# Substitutions in an antibody Fv directed at a bacterial ABM domain-containing protein

The target was a bacterial ABM domain-containing protein: MSNPLNEVAYCVEYFYAKPGFRDQLVQSLLKLVEPTRAEPGCLQYDLLQDQKDENLIILLVKFKNIELMNKHEHQAFVKAFAENEMKKYCEKLIWNDALGISK

The starting antibody Fv, with its heavy (H:) and light (L:) chains each numbered sequentially, was: VH: EVKLVESGGGLVKPGGSLKLSCAASGFNLEYFYMSWVRQTADKRLEWVASIYGDGDTYYSGSVKGRFTISRDIARNILYLQMSSLRSEDTAMYYCARVLRKFSGFEHWGQGTLVTVSS VL: DVVVTQTPLSLPVSLGDQASISCRSSEVDELFLENRPLEWYLQKPGQSPKLLIYKASNRFPGVPDRFSGSGSGTDFTLKISRVEAEDLGVYYCFDSVFIPPKFGGGTKLEIK

A model of the two together, with the target as the first chain:
């Protein structure tokens, strides 16, 4: 197995909005998109909505490596979302770090 | 390859001070939560302190105000400055890395023993 | 502070047995009801603890599939489907959803 610190870091995040708060959750997450895409380590940062459950918002995250993904997560604007808006609007969070297996 | 090597433990009297070091290699300590975890003779484990950046430090209630976690990014070393030591601080002190948030302590050093005794 | 209670304190087994260890946290976290940041560690004599399970049910890479974690809310279980000699030692759960995070008191898995 290669050194995981040098490999592309993937994370898939599932945000389940509280009833009635879907739009606020989406707007809060949209504010993260452009600043994150501007980070040198960001390879992908896409906000998606599940086709069947409009309250399920999916975030596809890809960074050059784990170190840069960790750095992103400690940015002030990301911490502000996690501490404030996520607690207000999100009922449940599922969070999966993943390895790339299709090279 | 990842290595964490603790040092600086020893015998110290109550009220004394000691500074522990954890030399890290194989990764940049800057980008990870780093922690000190201690184990007493009865084998209980206790989280002691964690750091990410200079402003993001966290301490257990039992050590807050007496211990300071810090790091030297240029040398890739984690520190634990211990002051006002008590007999209940006697433990094996481990340095540990958190690879990703919520991933747990996936890498531990071998530990360094601190004995606080008259 | 959260209180983490681990049972049993000692678990005598024969090799090949199934083993089950319980971890209970005093506080629920509604946001992480199903994937709580709760880990399981094994410490063998003379060694540092080693991570087995994170986020309640995810095996850390290299951990044999005879180890499985489960649970939600405040109640979590580590199961070993067929105990091997290398599995003997002390198991700890660790609940890190709140600050300060807390270890359970440990469970010694030992031969009958």
């Amino acid at each position: 197995m290669s050194n995981p610190l040098n490999e592309v870091a993937y994370c898939v995040e599932y945000f389940y909005a509280k009833p009635g708060f879907r739009d606020q959750l989406v707007q809060s997450l949209l504010k993260l998109v452009e600043p994150t895409r501007a980070e040198p380590g960001c390879l992908q940062y896409d906000l998606l909505q599940d086709q069947k459950d409009e309250n399920l918002i999916i975030l596809l995250v890809k960074f050059k490596n784990i170190e840069l993904m960790n750095k992103h997560e400690h940015q002030a604007f990301v911490k502000a979302f996690a501490e404030n808006e996520m607690k207000k609007y999100c009922e449940k969070l599922i969070w999966n770090d993943a390895l790339g297996i299709s090279k | 390859e990842v290595k964490l090597v603790e040092s600086g433990g020893g015998l110290v009297k109550p009220g004394g001070s000691l500074k522990l070091s954890c030399a890290a290699s194989g990764f940049n300590l800057e980008y990870f939560y780093m922690s000190w975890v201690r184990q007493t003779a009865d084998k209980r484990l206790e989280w002691v302190a964690s750091i990410y950046g200079d402003g993001d430090t966290y301490y257990s209630g039992s050590v807050k105000g007496r211990f300071t976690i810090s790091r030297d990014i240029a040398r890739n070393i984690l520190y634990l400055q211990m002051s006002s030591l008590r007999s209940e601080d006697t433990a094996m002190y481990y340095c540990a890395r958190v690879l990703r948030k919520f991933s747990g302590f996936e890498h531990w050093g071998q530990g360094t023993l601190v004995t606080v005794s008259s | 502070d959260v209180v983490v209670t681990q049972t049993p304190l000692s678990l005598p087994v024969s090799l090949g047995d199934q083993a089950s260890i319980s971890c209970r946290s005093s506080e629920v976290d509604e946001l992480f009801l199903e994937n709580r940041p709760l880990e399981w560690y094994l410490q063998k004599p003379g060694q540092s603890p080693k991570l087995l399970i994170y986020k309640a049910s995810n095996r850390f890479p290299g951990v044999p599939d005879r180890f499985s974690g489960s649970g939600s809310g405040t109640d979590f279980t580590l199961k070993i489907s067929r105990v091997e000699a290398e599995d003997l030692g002390v198991y700890y759960c660790f609940d890190s959803v709140f600050i300060p995070p807390k270890f359970g008191g440990g469970t010694k898995l030992e031969i009958k």

All structures and outcomes described here were predicted by computation, not measured.

## Step 1

The first substitutions were H:Phe32→Tyr, L:Leu33→Glu and L:Asn35→Gln. H:Phe32 rested against Leu5 and Glu67 of the target (whose residues carry no prefix), L:Asn35 hydrogen-bonded to the Leu93 backbone, and L:Leu33 had no lasting contact.

The variant outperformed the start in silico and became the baseline for further steps. H:Tyr32 hydrogen-bonded to Glu67, while L:Gln35 lay against Ile94 and Trp95 and bonded to Asn96 and the Trp95 backbone. L:Glu33 remained unengaged. The added hydroxyl and longer amide may both have helped.

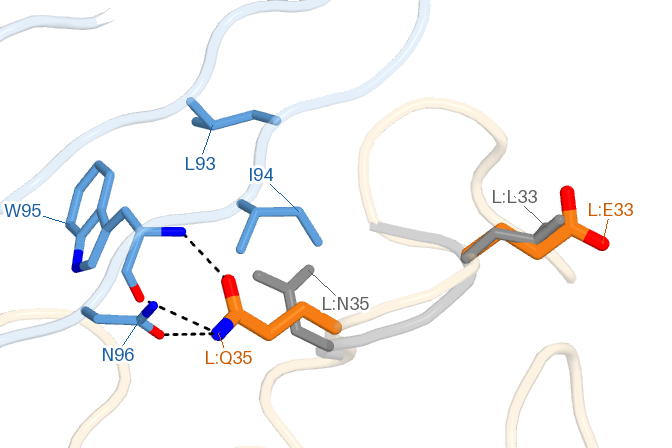
L:Asn35→Gln and L:Leu33→Glu, with old side chains gray, new ones orange, and target Leu93, Ile94, Trp95 and Asn96 blue. Here and below, any dashes link polar atoms that lie close in one sampled model; the text follows the consensus of the predictions, so the two can differ.

## Step 2

H:Tyr33→Asp replaced a CDR-H1 ring that leaned on His74, in a target helix.

Predicted affinity rose, making this the new baseline. H:Asp33 hydrogen-bonded to His74, and H:Asp54 gained a salt bridge to Lys79, although H:Tyr52 and H:Leu99 lost contacts. A small carboxylate probably suited the imidazole better and let CDR-H2 settle toward the lysine.

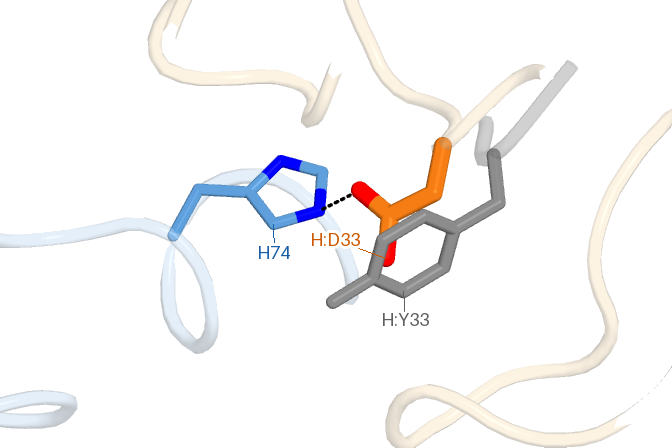
H:Tyr33→Asp beside target His74.

## Step 3

This step combined H:Asn28→Leu, H:Gly53→Ala and L:Glu34→Asp. H:Asn28 hydrogen-bonded to Glu67, H:Gly53 grazed His74, and L:Glu34 paired with Lys92 while touching Ile94.

The variant scored below the baseline and was dropped. H:Ala53 met His74, but H:Leu28 lost the Glu67 bonds, and L:Asp34 kept its salt bridge without reaching Ile94. Depriving Glu67 of a polar partner was one plausible cost.

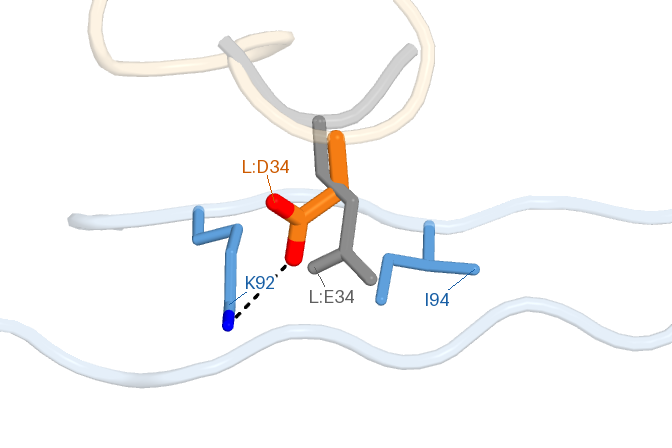
L:Glu34→Asp with target Lys92 and Ile94.

## Step 4

H:Phe27→Tyr, H:Gly53→Met and H:Asp54→His came next. H:Phe27 and H:Gly53 only brushed Glu67 and His74, respectively, whereas H:Asp54 formed a salt bridge with Lys79.

Predicted affinity fell sharply, and the baseline stood. H:Tyr27 stayed peripheral, H:Met53 spread over Asn70, Lys71 and His74, and H:His54 lost the salt bridge. The added packing apparently could not repay the missing charge, or itself strained the loop.

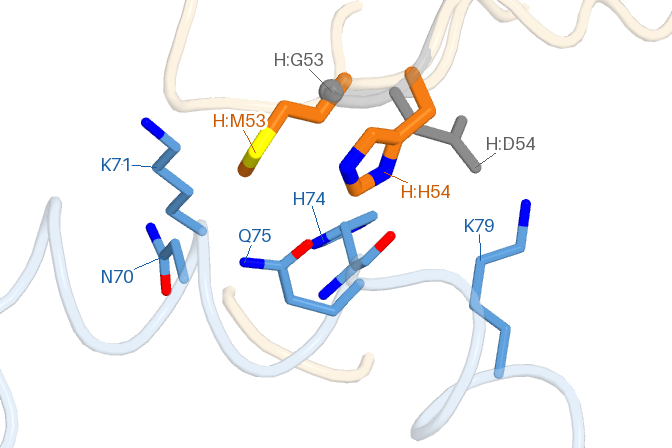
H:Asp54→His and H:Gly53→Met with target Asn70, Lys71, His74 and Lys79.

## Step 5

The substitutions were H:Tyr31→Lys, H:Gly53→Tyr and H:Arg100→Ile. H:Tyr31 lay against Glu67 and Lys71, and H:Gly53 skimmed His74. In CDR-H3, H:Arg100 touched Ile66, hydrogen-bonded to Asn70 and formed salt bridges with Glu73 and Asp97.

The set was predicted to be very harmful and was discarded. The complex could not be modelled reliably, so no new contacts could be read. Losing the arginine's polar network was a likely contributor, though it was not tested alone.

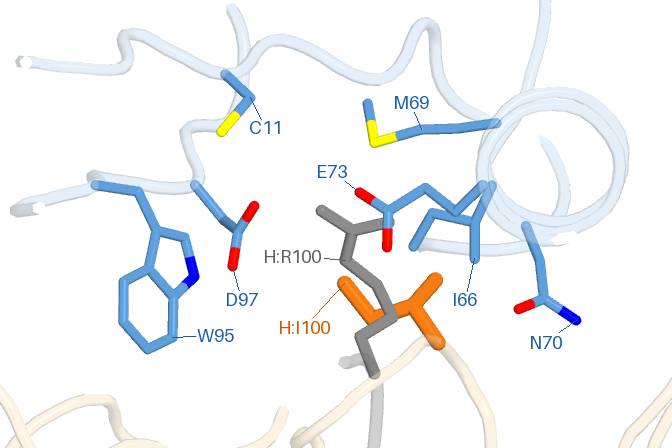
H:Arg100→Ile with target Ile66, Asn70, Glu73 and Asp97.

## Step 6

H:Asp54→Ser was joined by L:Phe32→Tyr and L:Lys55→Asn. The aspartate paired with Lys79, the phenylalanine contacted Leu93, and the lysine lay along Trp95 and hydrogen-bonded to its backbone.

This design was far inferior by the score and was not kept. All the new residues made only glancing contact, and L:Gln35 lost its bond to Asn96. The modelled hold on both helix and strand seemed to have loosened.

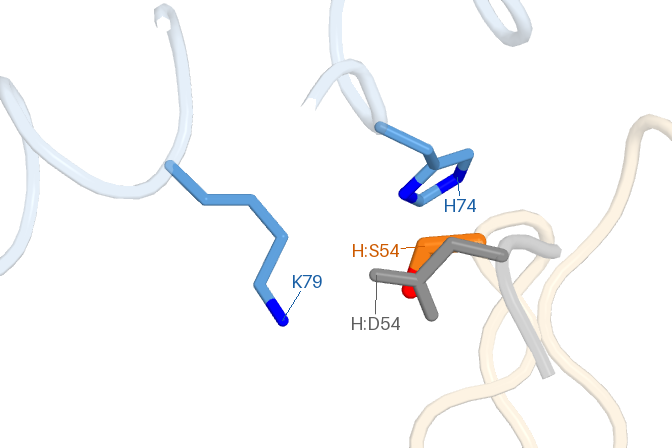
H:Asp54→Ser with target His74 and Lys79.

## Step 7

H:Asp54→Ile changed only the CDR-H2 aspartate that lay against Lys79 and paired with its charge.

The variant underperformed in silico, leaving the baseline in place. Isoleucine contacted His74 instead. This isolated substitution suggested that the ion pair was worth more here than nonpolar contact.

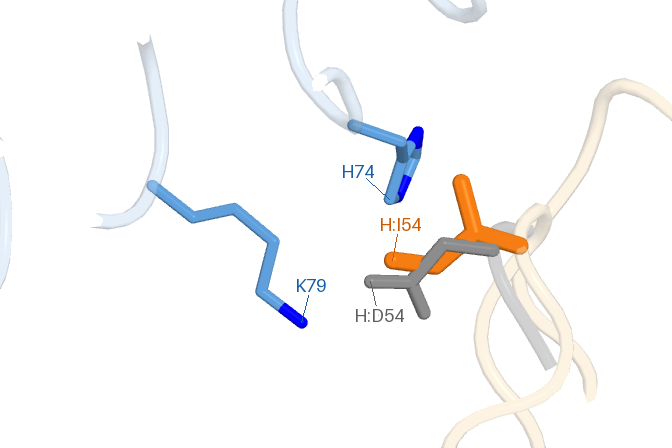
H:Asp54→Ile with target His74 and Lys79.

## Step 8

H:Phe27→Leu, H:Tyr32→Leu and H:Asp56→Pro were made together. H:Phe27 grazed Glu67, H:Tyr32 rested on it, and H:Asp56 formed a salt bridge with Lys79.

The result scored far below the baseline and was set aside. H:Leu27 remained marginal and H:Leu32 still met Glu67, but H:Pro56 scarcely reached Lys79. Lost charge, a stiffened loop and the missing aromatic ring could each have contributed.

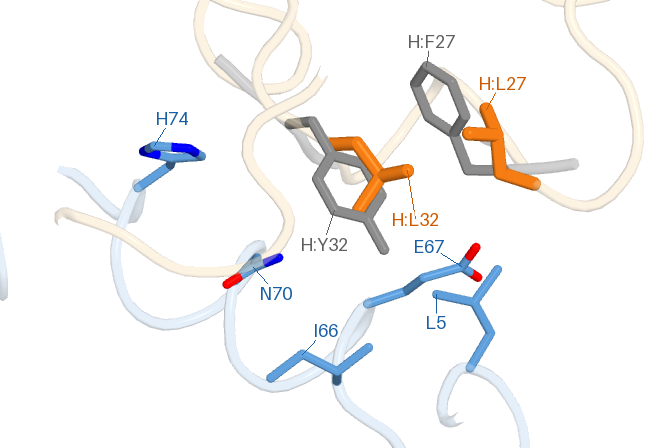
H:Tyr32→Leu and H:Phe27→Leu with target Leu5, Ile66, Glu67 and Asn70.

## Step 9

This step introduced H:Phe27→Lys, H:Tyr31→Asn and H:Asp56→His. Beforehand, H:Phe27 brushed Glu67, H:Tyr31 covered Glu67 and Lys71, and H:Asp56 paired with Lys79.

Predicted affinity fell steeply, so none was retained. H:Lys27 reached Leu5 and hydrogen-bonded to Asn6, but H:Asn31 gave up Glu67 and H:His56 made no salt bridge. These losses probably outweighed the gains near the target's N-terminus.

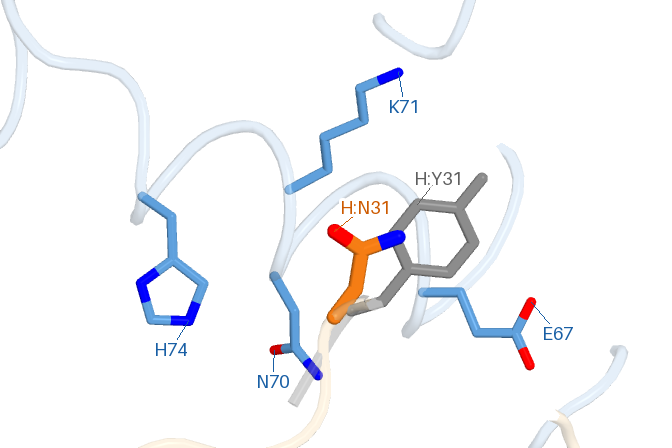
H:Tyr31→Asn with target Glu67, Asn70, Lys71 and His74.

## Step 10

H:Tyr31→Phe, H:Asp56→Asn and L:Leu31→Pro followed. H:Tyr31 had a backbone hydrogen bond with Asn70, and H:Asp56 paired with Lys79. L:Leu31 nestled among Met86, Cys90, Lys92 and Leu93, bonding backbone to backbone with Leu93.

The combination underperformed greatly in silico and was dropped. H:Phe31 kept its packing but lost the Asn70 bond, H:Asn56 disengaged, and L:Pro31 retained only the backbone bond. Presumably an amide could not stand in for the charge, nor proline for leucine's nonpolar reach.

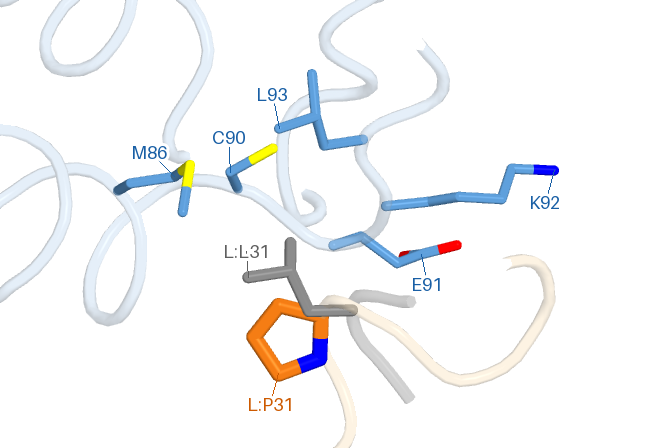
L:Leu31→Pro with target Met86, Cys90, Lys92 and Leu93.

## Step 11

The reversion H:Asp33→Tyr accompanied H:Phe102→Tyr and H:Ser103→Thr. H:Asp33 hydrogen-bonded to His74, while neither CDR-H3 residue had a persistent contact.

The design was inferior by the score, and the baseline held. H:Tyr102 met Trp95 and H:Thr103 stayed free, but the His74 bond and the salt bridge from H:Asp54 to Lys79 disappeared. This mirrored step 2, pointing to the reversion as the likely cost.

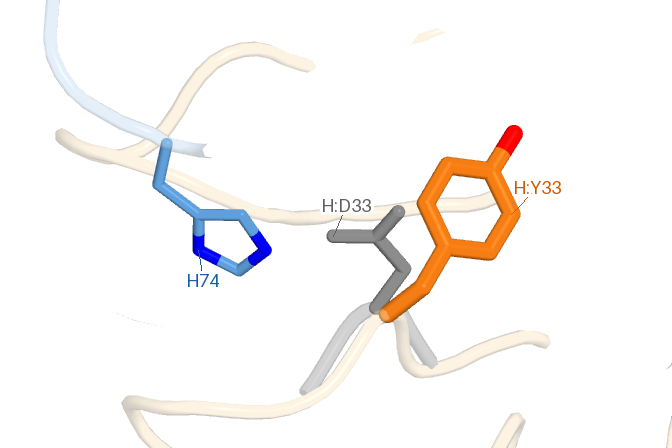
H:Asp33→Tyr beside target His74.

## Step 12

H:Lys101→Pro replaced a CDR-H3 lysine that formed salt bridges with Glu13 and Glu73 and lay against Glu73 and Trp95.

The substitution was predicted to be harmful and was not adopted. Proline kept only the packing against Glu73. The cost may have come from the lost charge, the lost Trp95 contact or a more constrained backbone.

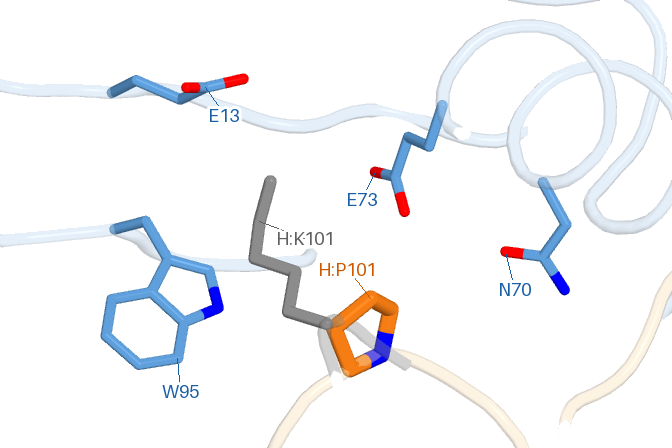
H:Lys101→Pro with target Glu13, Asn70, Glu73 and Trp95.

## Step 13

H:Tyr32→Phe, H:Asp56→Ser and L:Glu30→Lys were combined. The tyrosine rested on Glu67, the aspartate paired with Lys79, and the glutamate only skirted Glu91.

Predicted affinity fell, and the baseline was unchanged. H:Phe32 contacted Leu5 and Glu67, H:Ser56 lost the salt bridge, and L:Lys30 formed none with Glu91 despite its opposite charge. Removing an acid near Lys79 was again a plausible cause.

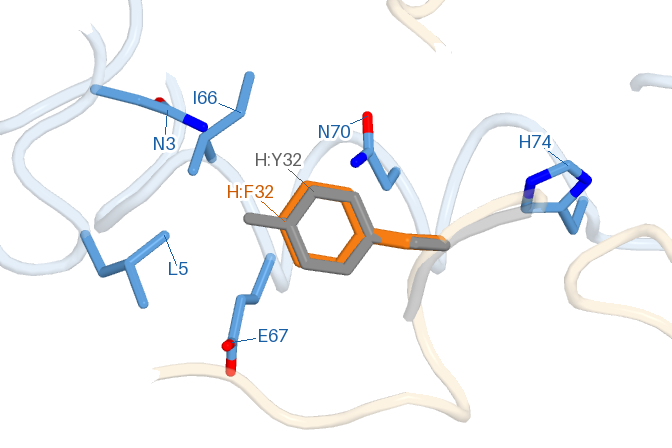
H:Tyr32→Phe with target Leu5, Ile66, Glu67 and Asn70.

## Step 14

The substitutions were H:Tyr52→Arg, H:Val98→Lys and L:Glu34→Gly. H:Tyr52 grazed Lys79, H:Val98 had no stable contact, and L:Glu34 engaged Lys92 and Ile94.

The set was predicted to be harmless but scored about level with the baseline, which was kept. H:Arg52 made only faint contacts, and H:Lys98 and L:Gly34 no lasting ones. H:Lys101 lost its salt bridges, while H:Leu99 regained Ile66 and Asn70. The contacts did not readily explain why these losses were tolerated.

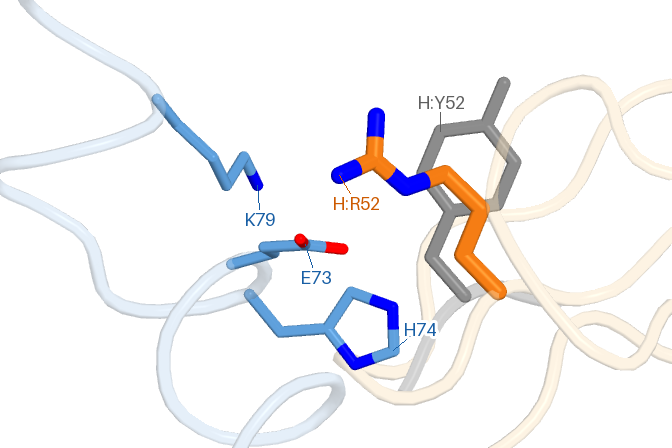
H:Tyr52→Arg with target Glu73, His74 and Lys79.

## Step 15

H:Tyr52→Glu came with H:Phe102→Gly and H:Ser103→Thr. The tyrosine only brushed Lys79, and neither CDR-H3 residue touched the target consistently.

The variant scored above the baseline and replaced it. H:Glu52 formed a salt bridge with Lys79, H:Gly102 skimmed Trp95, and H:Thr103 remained free. H:Lys101 exchanged its salt bridges for a backbone hydrogen bond with Trp95, and H:Leu99 recovered Ile66 and Asn70. The extra acid and a more pliable CDR-H3 may both have helped, but their effects were not separated.

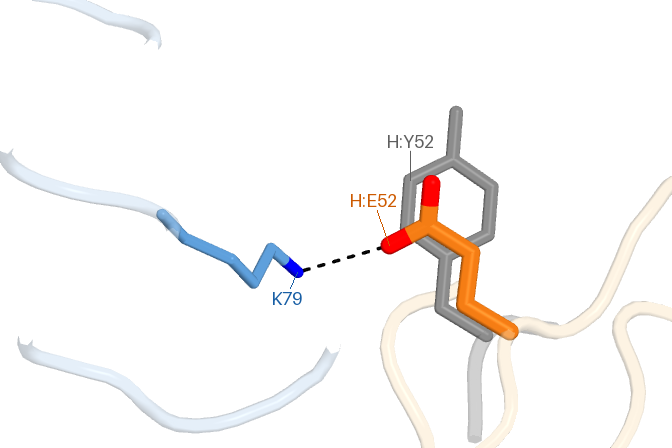
H:Tyr52→Glu beside target Lys79.

## The resulting design

The best design came from step 15 and was far superior to the start by the score, with a confidently predicted interface. It carried H:Phe32→Tyr, H:Tyr33→Asp, H:Tyr52→Glu, H:Phe102→Gly, H:Ser103→Thr, L:Leu33→Glu and L:Asn35→Gln.

Its sequence was: VH: EVKLVESGGGLVKPGGSLKLSCAASGFNLEYYDMSWVRQTADKRLEWVASIEGDGDTYYSGSVKGRFTISRDIARNILYLQMSSLRSEDTAMYYCARVLRKGTGFEHWGQGTLVTVSS VL: DVVVTQTPLSLPVSLGDQASISCRSSEVDELFEEQRPLEWYLQKPGQSPKLLIYKASNRFPGVPDRFSGSGSGTDFTLKISRVEAEDLGVYYCFDSVFIPPKFGGGTKLEIK

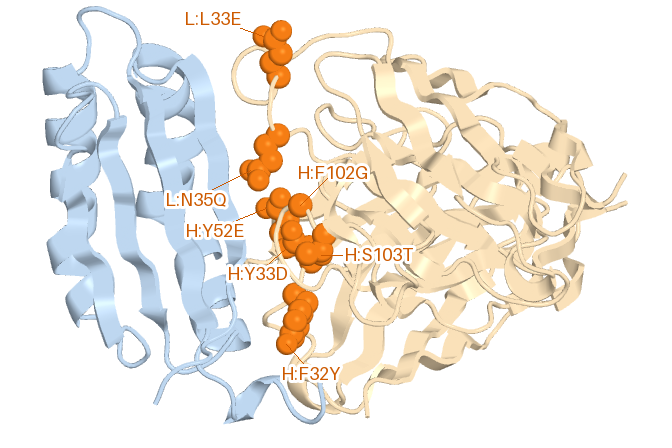
The whole final complex, with the target pale blue, the binder pale orange and side chains that differ from the start as orange spheres.

## What the target wants from a binder

Along the target's helices, the predictions favored acids: H:Glu52, H:Asp54 and H:Asp56 around Lys79, and H:Asp33 at His74. Single substitutions supported H:Asp33 and H:Asp54 most directly. The preferred designs also surrounded Glu67 with a polar amide and aromatic rings (H:Asn28, H:Tyr31 and H:Tyr32), and offered Glu73 and Asp97 the long, positive side chain of H:Arg100.

Along the strand, they favored nonpolar L:Leu31 and L:Phe32 at Leu93, and long, hydrogen-bonding residues around Trp95 (L:Gln35, L:Lys55 and H:Lys101).

The predictions argued against neutralizing H:Asp54 or H:Asp56, returning H:Asp33 to tyrosine, replacing H:Arg100, or putting proline in the contact loops, although several of these were seen only in combination. New packing elsewhere did not rescue any design that had given up a salt bridge to Lys79.